# Design review: a nanobody against a Cd(II)/Pb(II)-responsive transcriptional regulator

The target is a Cd(II)/Pb(II)-responsive transcriptional regulator.

Target sequence: MLIGELAKRTGCDTATIRFYERERLLPAPGRSEAGYRLYSQEHDTRLRFILRCRQLGMRLHEIRQLQELQTHPNRACDDIDALLERHIALVRQRITALNELEIKLHELRGCCRQKTKVGECGILTALTLPGAM

Starting nanobody, numbered sequentially: QVQLQESGGGLVQPGGSLRLSCAASGSISSLTEMGWYRQAPGKQREQVATINRRGVTVYADSVKGRFTISRDNAKNTVYLQMNSLKPEDTAVYYCNAEKLLTSLMEEESWGQGTQVTVSS

Modelled complex:
């Protein structure tokens, strides 16, 4: 299949597909007689795997580690478990940061005591003054 | 296009301390995150500590309370203070810098690695 069909099937834009190819997360595609890149079912499967990992918030080096573990099926699952536990810890820290952001947004909403002009709004004043929390 | 220069590794006794430094140069204004990773022989490279542009830090559970990551923005340098070192901390330590291009694409730069050995 050409890159446009792969993009449509997976919902991944062509620039991102080409990036994963350059980063060697995807194998090199074949070529048509006209010289176009030809992608296989293996490319579709690997791309979907990458996209699912990215949906979990994994970085590219973590995805590389998972791909390498897949090529050694006799290895103990401990390495996969350890990678996942590290990623869960990262997600927990992001949740904490988002909770703090939610609190700050509530505080900002409380800064507007009167409905006035935009230039007099306490919310905008708080965002303009970078120490004012 | 980001270059990373690491220093501060070495041999230390259990319970000892080391401070790693990583100086960044090149196209550094767009970096989103810097950090330290380590790889022991026969093991996968694992995250140790990271710090983002806003100063938010993330630590591996195995090093929490013992290691501290910090950043000197004036020097474009990231430090890893390693205290109460244990033999299991023995590894090659790599500096990493990341530039997030989109939610699905990133550029990464790695240092050459510095050996940390903890043995009696």
């Amino acid at each position: 299949m050409l890159i446009g069909e792969l993009a449509k099937r997976t919902g991944c834009d062509t620039a991102t597909i080409r990036f994963y190819e350059r980063e060697r997360l995807l194998p090199a595609p074949g070529r048509s007689e006209a010289g176009y890149r030809l992608y296989s079912q293996e490319h579709d499967t690997r791309l979907r795997f990458i996209l699912r990992c990215r949906q979990l918030g994994m970085r590219l080096h973590e995805i590389r580690q998972l791909q390498e573990l897949q090529t050694h099926p006799n290895r103990a699952c401990d390495d996969i478990d350890a990678l996942l536990e590290r990623h869960i810890a990262l997600v927990r820290q992001r949740i904490t940061a988002l909770n703090e952001l939610e609190i700050k947004l509530h505080e900002l909403r409380g800064c507007c005591r009167q409905k006035t002009k935009v230039g007099e709004c306490g919310i905008l004043t708080a965002l303009t003054l970078p120490g004012a929390m | 296009q980001v270059q990373l220069q690491e220093s501060g590794g070495g041999l230390v006794q259990p319970g000892g301390s080391l401070r790693l430094s990583c100086a960044a140069s090149g196209s550094i204004s767009s970096l989103t995150e810097m950090g330290w990773y380590r790889q022991a022989p026969g093991k996968q490279r694992e995250q140790v500590a990271t710090i983002n542009r806003r100063g938010v830090t993330v630590y591996a559970d195995s090093v929490k309370g013992r290691f501290t990551i910090s950043r000197d923005n004036a020097k474009n340098t990231v430090y890893l203070q390693m205290n109460s070192l244990k033999p299991e901390d023995t590894a090659v330590y790599y500096c990493n810098a990341e530039k997030l291009l989109t939610s699905l694409m990133e550029e990464e730069s790695w240092g050459q690695g510095t050996q940390v050995t903890v043995s009696s």

All structures here are computed models, and the outcomes drawn from them are predictions, not measurements.

## 1. Thr57Leu

Thr57Leu, in CDR2, is predicted to impair binding. Neither the starting design nor this more hydrophobic variant docks convincingly, so contacts cannot explain the difference.

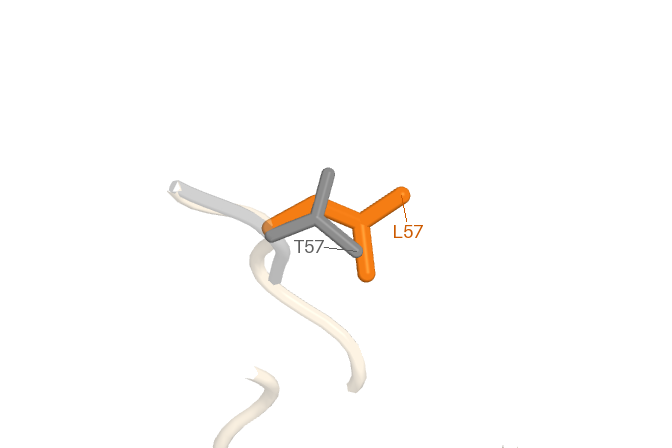
Thr57Leu, with the old binder overlaid on the new pose; close-ups show old side chains in gray, new ones in orange and any nearby target residues in blue. Dashes in these pictures mark polar contacts in a single prediction; the text goes by what most predictions agree on, which may be fewer bonds.

## 2. Glu106Arg

With Glu106Arg in CDR3, predicted binding is weaker than for the starting design. The charge reverses, but the binder's placement is too uncertain to identify a partner.

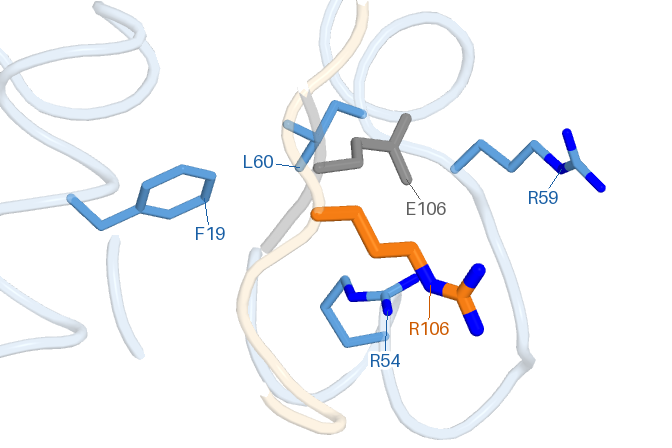
Glu106Arg with target Phe19, Arg54, Arg59 and Leu60.

## 3. Tyr59Ala, Asn96Gly, Leu104Tyr

Tyr59Ala in CDR2, with Asn96Gly and Leu104Tyr in CDR3, weakens the modelled interaction. Two side chains shrink and one grows, with no reliable pose to interpret. The starting design stays.

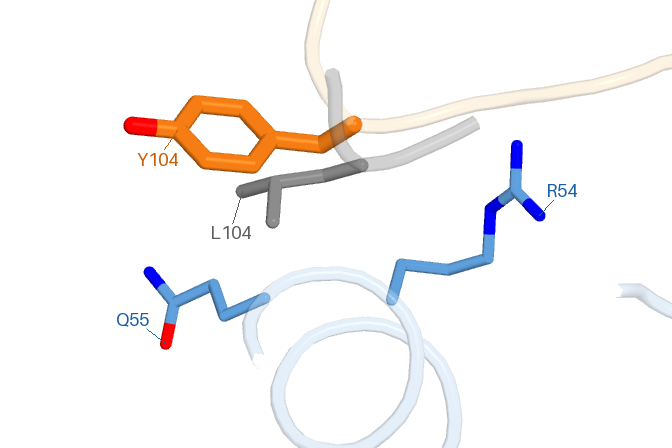
Leu104Tyr near target Arg54 and Gln55, with the old binder overlaid on the new pose.

## 4. Leu100Glu

Leu100Glu, in CDR3, makes the nanobody far more likely to bind, by the model, and gives the best design so far. A defined pose appears, with binder Leu104 and Met105 against target Thr16, and binder Glu106 forming salt bridges with target Arg54 and Arg59.

Glu100 itself only grazes target Arg59. A carboxylate plausibly suits this basic patch better than leucine does, though so light a contact does not fully explain the gain.

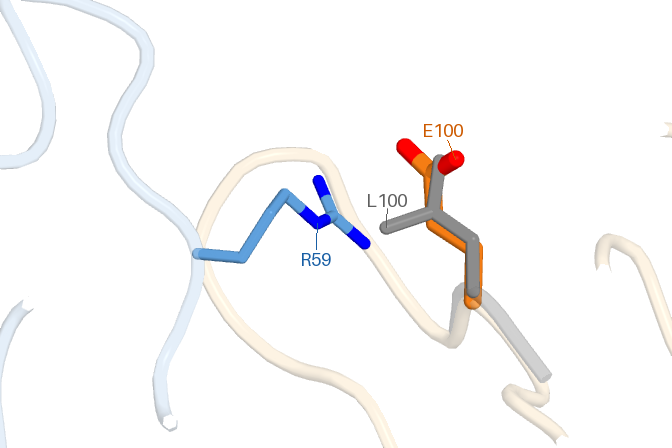
Leu100Glu beside target Arg59.

## 5. Met105Glu, Glu106Met, Glu108Tyr

Adding Met105Glu, Glu106Met and Glu108Tyr makes predicted binding much weaker, and the pose becomes uncertain. Beforehand, Met105 rests against target Thr16 and Phe19, Glu106 pairs with both arginines and hydrogen-bonds to the backbone of target Leu60, and Glu108 hydrogen-bonds to target His61. Putting charge on a nonpolar contact and removing it from a basic patch could both hurt.

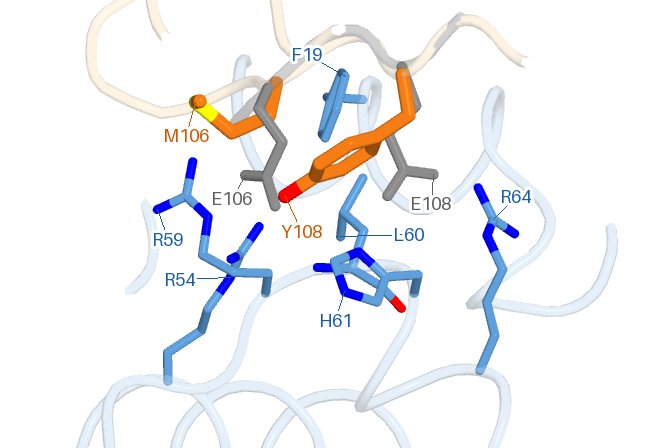
Glu106Met and Glu108Tyr overlaid on the earlier pose, near target Arg54, Arg59, Leu60 and His61.

## 6. Glu100Gly, Ser103Gly, Leu104Gly

The modelled interaction gets far weaker with Glu100Gly, Ser103Gly and Leu104Gly, leaving no dependable pose. Glu100 and Ser103 make only marginal contacts, whereas Leu104 lies against target Thr16 and Arg54. Glycine cannot supply that packing, and three glycines may also loosen CDR3.

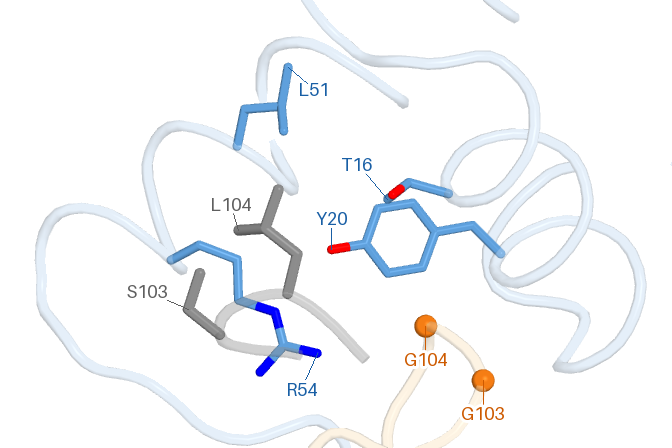
Leu104Gly and Ser103Gly overlaid on the earlier pose, near target Thr16, Tyr20, Leu51 and Arg54.

## 7. Val58Leu, Ser103Asp, Leu104Lys

Together, Val58Leu, Ser103Asp and Leu104Lys are predicted to impair binding severely. In the best design so far, Val58 in CDR2 touches target Gln93, while Ser103 and Leu104 sit by target Arg54. Lysine could be repelled by that arginine, but the variant cannot be placed reliably and no mutation is isolated.

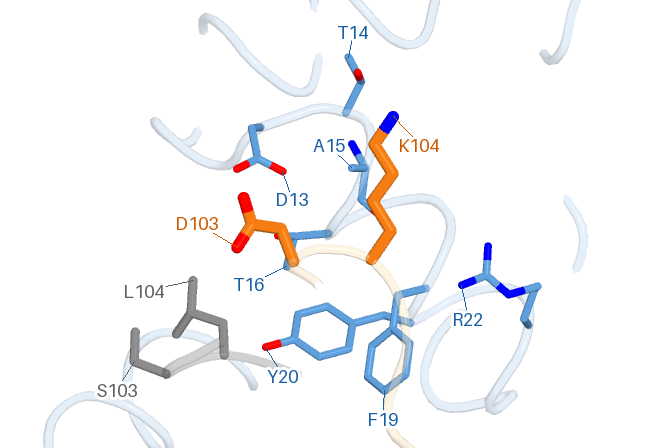
Leu104Lys and Ser103Asp overlaid on the earlier pose, near target Thr16, Phe19 and Tyr20.

## 8. Thr32Asp

Thr32Asp, in CDR1, leaves predicted binding essentially unchanged and is not kept. Neither side chain contacts the target consistently. Target Arg59 gains a salt bridge with binder Glu33 and loses one with binder Glu106, an exchange that may cancel out.

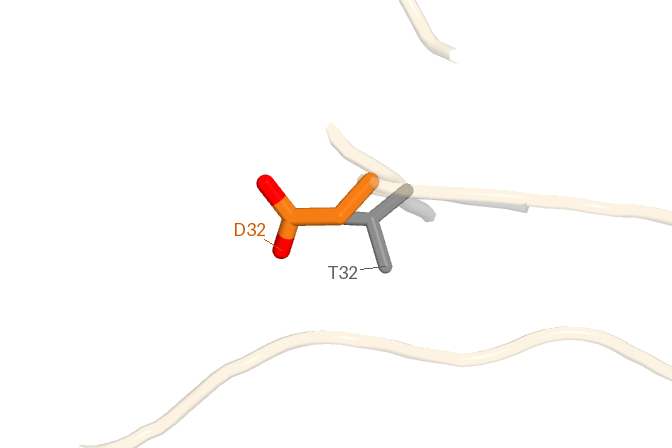
Thr32Asp, with no target residue close enough to draw.

## 9. Tyr59Gly, Leu104Val, Glu108Ser

With Tyr59Gly, Leu104Val and Glu108Ser, the nanobody is much less likely to bind, by the model, and loses its defined pose. Binder Tyr59 hydrogen-bonds to target Gln93 through its backbone, which glycine might make more mobile. The shorter valine and serine may struggle to reach target Thr16 and His61, respectively.

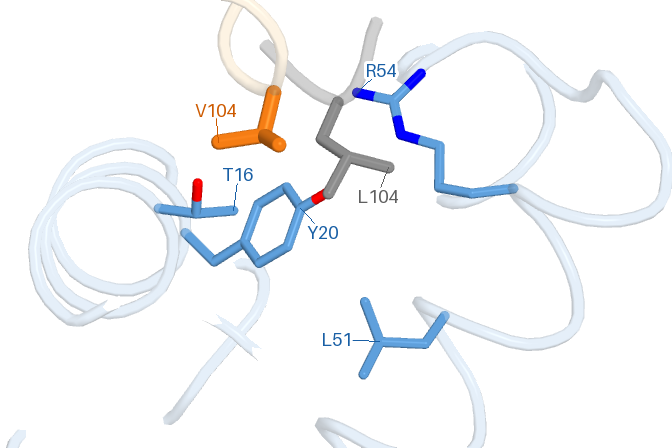
Leu104Val overlaid on the earlier pose, near target Thr16, Tyr20, Leu51 and Arg54.

## 10. Ser103Gln, Leu104Tyr, Glu106Lys

Predicted binding is far weaker after Ser103Gln, Leu104Tyr and Glu106Lys, with no trustworthy pose. All three original residues meet target Arg54. The likeliest cause is lysine replacing the carboxylate that bridges target Arg54 and Arg59, although the two bulkier neighbors may contribute.

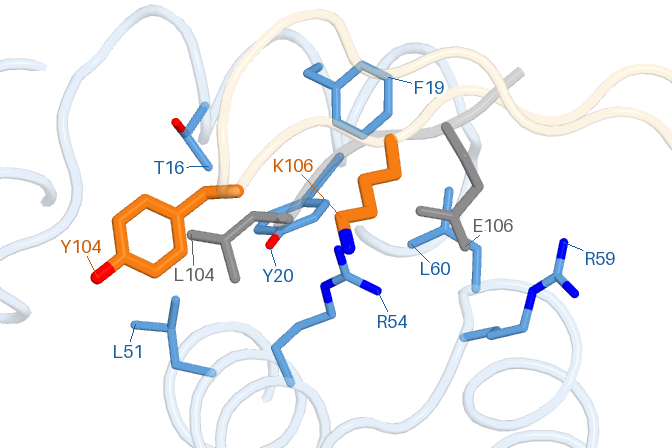
Leu104Tyr and Glu106Lys with target Thr16, Tyr20, Arg54 and Arg59.

## 11. Ser103Asp

Ser103Asp alone weakens the modelled interaction. Serine only brushes target Arg54, while aspartate hydrogen-bonds to it through the binder backbone, without forming a salt bridge. These contacts do not explain the loss, but the trial shows that an acid near an arginine is not automatically favored.

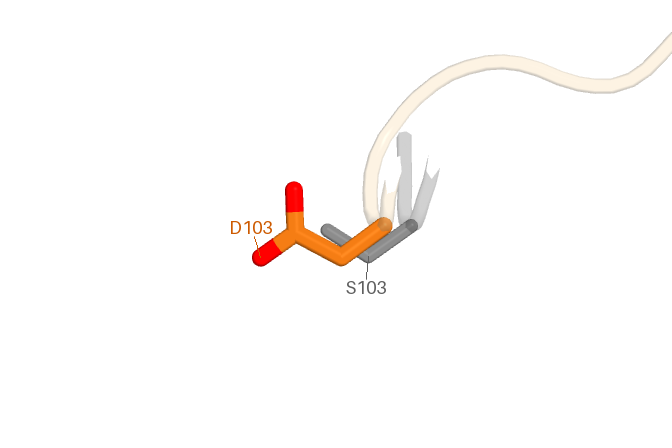
Ser103Asp, with no target residue close enough to draw.

## 12. Arg53Lys, Glu98Ile, Ser103His

Arg53Lys in CDR2, with Glu98Ile and Ser103His in CDR3, is predicted to improve binding, and all three join Leu100Glu in the best design so far. Position 53 has no lasting target contact before or after. Ile98 packs against target Arg59 in place of the Glu98 salt bridge, and binder Glu33 and Glu100 now pair with that arginine.

His103 gains a backbone hydrogen bond to target Arg54, while binder Leu104 loses its own and adds packing against target Leu51. Surrounding Arg59 with both nonpolar and acidic partners may help, though no mutation can be credited alone.

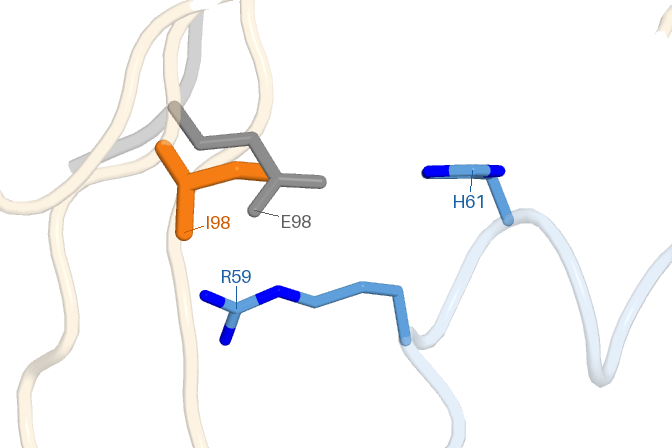
Glu98Ile with target Arg59 and His61.

## 13. Tyr59Phe, Glu100Asp, Glu106Tyr

Tyr59Phe, Glu100Asp and Glu106Tyr make predicted binding much weaker and the placement unreliable. Phenylalanine could in principle preserve the backbone bond to target Gln93. Aspartate, however, shortens the reach toward target Arg59, and tyrosine cannot replace the two salt bridges of Glu106, so lost charge pairing is a plausible cause.

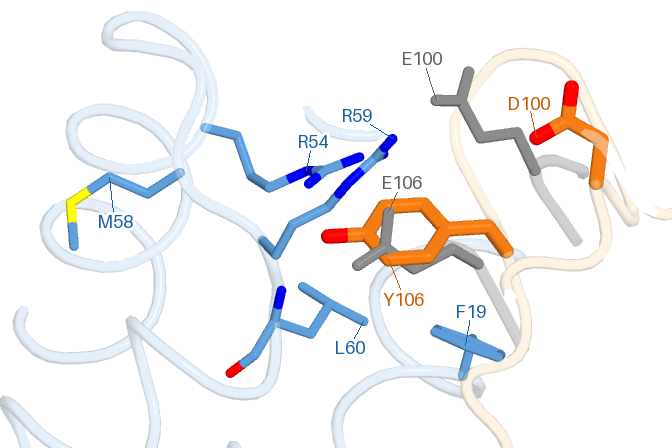
Glu106Tyr and Glu100Asp overlaid on the earlier pose, near target Arg54, Arg59 and Leu60.

## 14. Thr32Asp, Val56Ile, Thr57Leu

The modelled interaction gets stronger with Thr32Asp, Val56Ile and Thr57Leu, and all three are carried forward. Position 32 still lacks a steady partner. Position 56 shifts its glancing contact from target Ala97 to Gln93, and Leu57 gains a backbone hydrogen bond to Gln93 where threonine has no stable contact.

The larger side chains may settle CDR2 against this helix. Thr57Leu alone is unfavorable in trial 1, so its effect probably depends on the surrounding sequence.

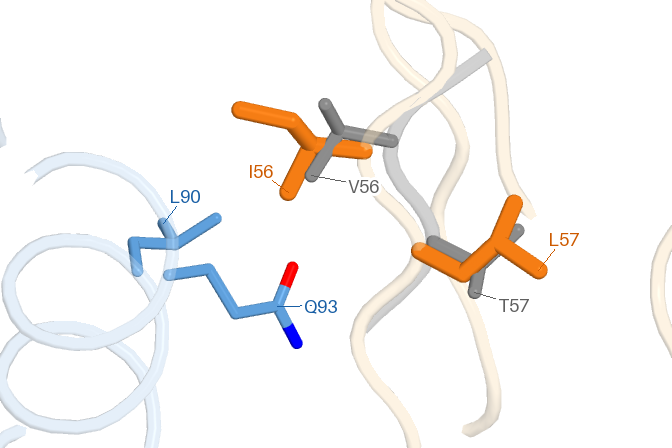
Val56Ile and Thr57Leu near target Leu90 and Gln93, with the old binder overlaid on the new pose.

## 15. Thr50Glu, Leu104Tyr, Glu108Ile

By the model, Thr50Glu, Leu104Tyr and Glu108Ile leave the nanobody far less likely to bind, with no clear pose. Thr50, in CDR2, has no regular target contact, and Leu104 nestles against target Thr16, Leu51 and Arg54. Glu108 by now hydrogen-bonds to the backbone of target His61 and forms a salt bridge with target Arg64. Isoleucine can do neither, which may account for part of the loss.

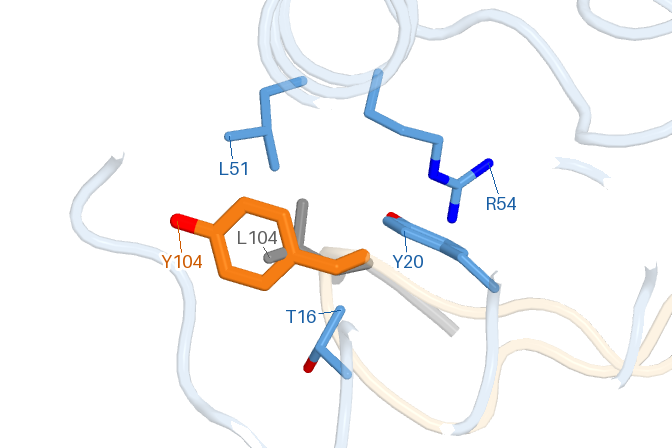
Leu104Tyr overlaid on the earlier pose, near target Thr16, Tyr20, Leu51 and Arg54.

## 16. Leu104Pro

Leu104Pro is predicted to impair binding greatly. Proline packs against target Thr16, Tyr20 and Arg54, with backbone hydrogen bonds to the latter two, but no longer reaches Leu51. Binder His103 loses its backbone bond to target Arg54, while Glu106 gains packing there. With so many contacts surviving, the size of the loss is unexplained, though proline's ring may strain the loop.

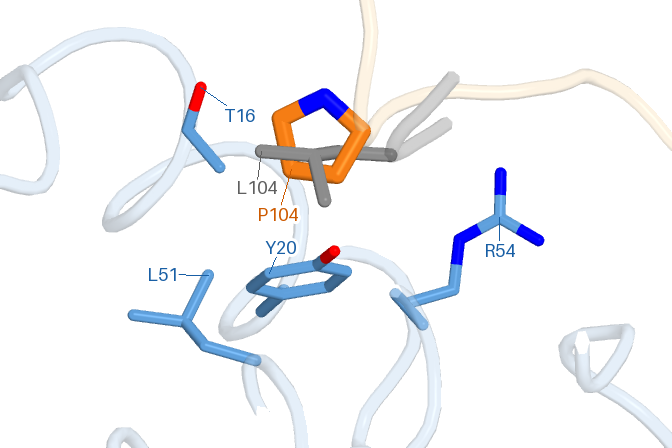
Leu104Pro with target Thr16, Tyr20, Leu51 and Arg54.

## 17. Arg54Thr, Val58Leu, Leu104Tyr

Predicted binding holds about level with the binder mutations Arg54Thr, Val58Leu and Leu104Tyr, which are not kept. Binder position 54 has no persistent target contact either way. Leu58 extends valine's packing on target Leu90 to Gln93 and Arg94. Tyr104 retains target Leu51, Arg54 and the backbone bond to Tyr20, but loses Thr16.

Gains and losses may offset each other. Tyrosine is tolerated here, suggesting that the accompanying mutations matter in trials 10 and 15.

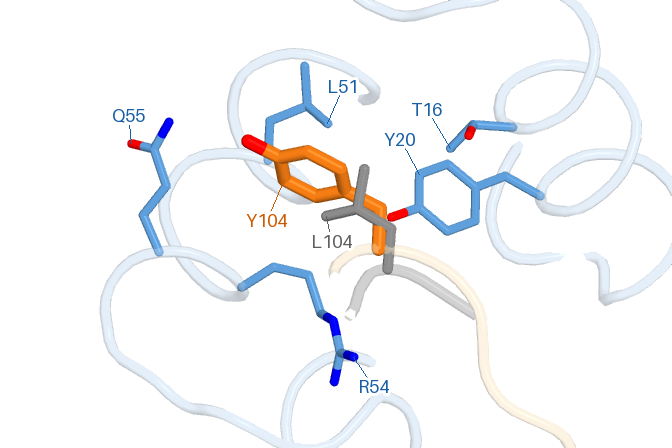
Leu104Tyr with target Thr16, Tyr20, Leu51, Arg54 and Gln55.

## The final design and what the target favors

The best design overall comes from trial 14 and carries Thr32Asp, Arg53Lys, Val56Ile, Thr57Leu, Glu98Ile, Leu100Glu and Ser103His. Its predicted binding is far stronger than the starting design's, with moderate confidence in the interface.

Final sequence: QVQLQESGGGLVQPGGSLRLSCAASGSISSLDEMGWYRQAPGKQREQVATINKRGILVYADSVKGRFTISRDNAKNTVYLQMNSLKPEDTAVYYCNAIKELTHLMEEESWGQGTQVTVSS

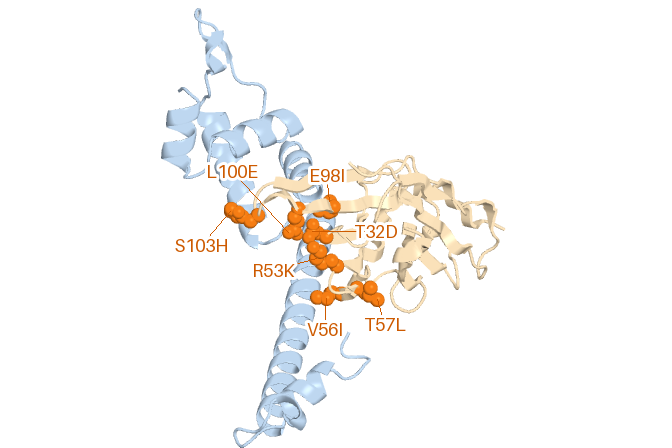
The final complex, with the target pale blue, the binder pale orange and mutated side chains as orange spheres.

The predictions favor binder glutamates facing the target's arginines: Glu33 and Glu100 at Arg59, Glu106 between Arg54 and Arg59, and Glu108 at Arg64. Of these, Glu100 has the clearest support, a large gain from a single mutation.

They also favor nonpolar packing beside those charges, with binder Ile98 on target Arg59, Leu104 on Thr16, Leu51 and Arg54, and Met105 on Thr16 and Phe19. In CDR2, aliphatic residues at 56 to 58 appear to suit the helix bearing target Leu90 and Gln93. Framework Tyr37 and Trp110 lie against target His61, but remain untested.

The model disfavors aspartate at binder position 103 and, strongly, proline at 104. Combinations that replace Glu106 or Glu108, shorten Glu100, or put glycine, valine or lysine at 104 also fare badly, although their individual costs are not separated.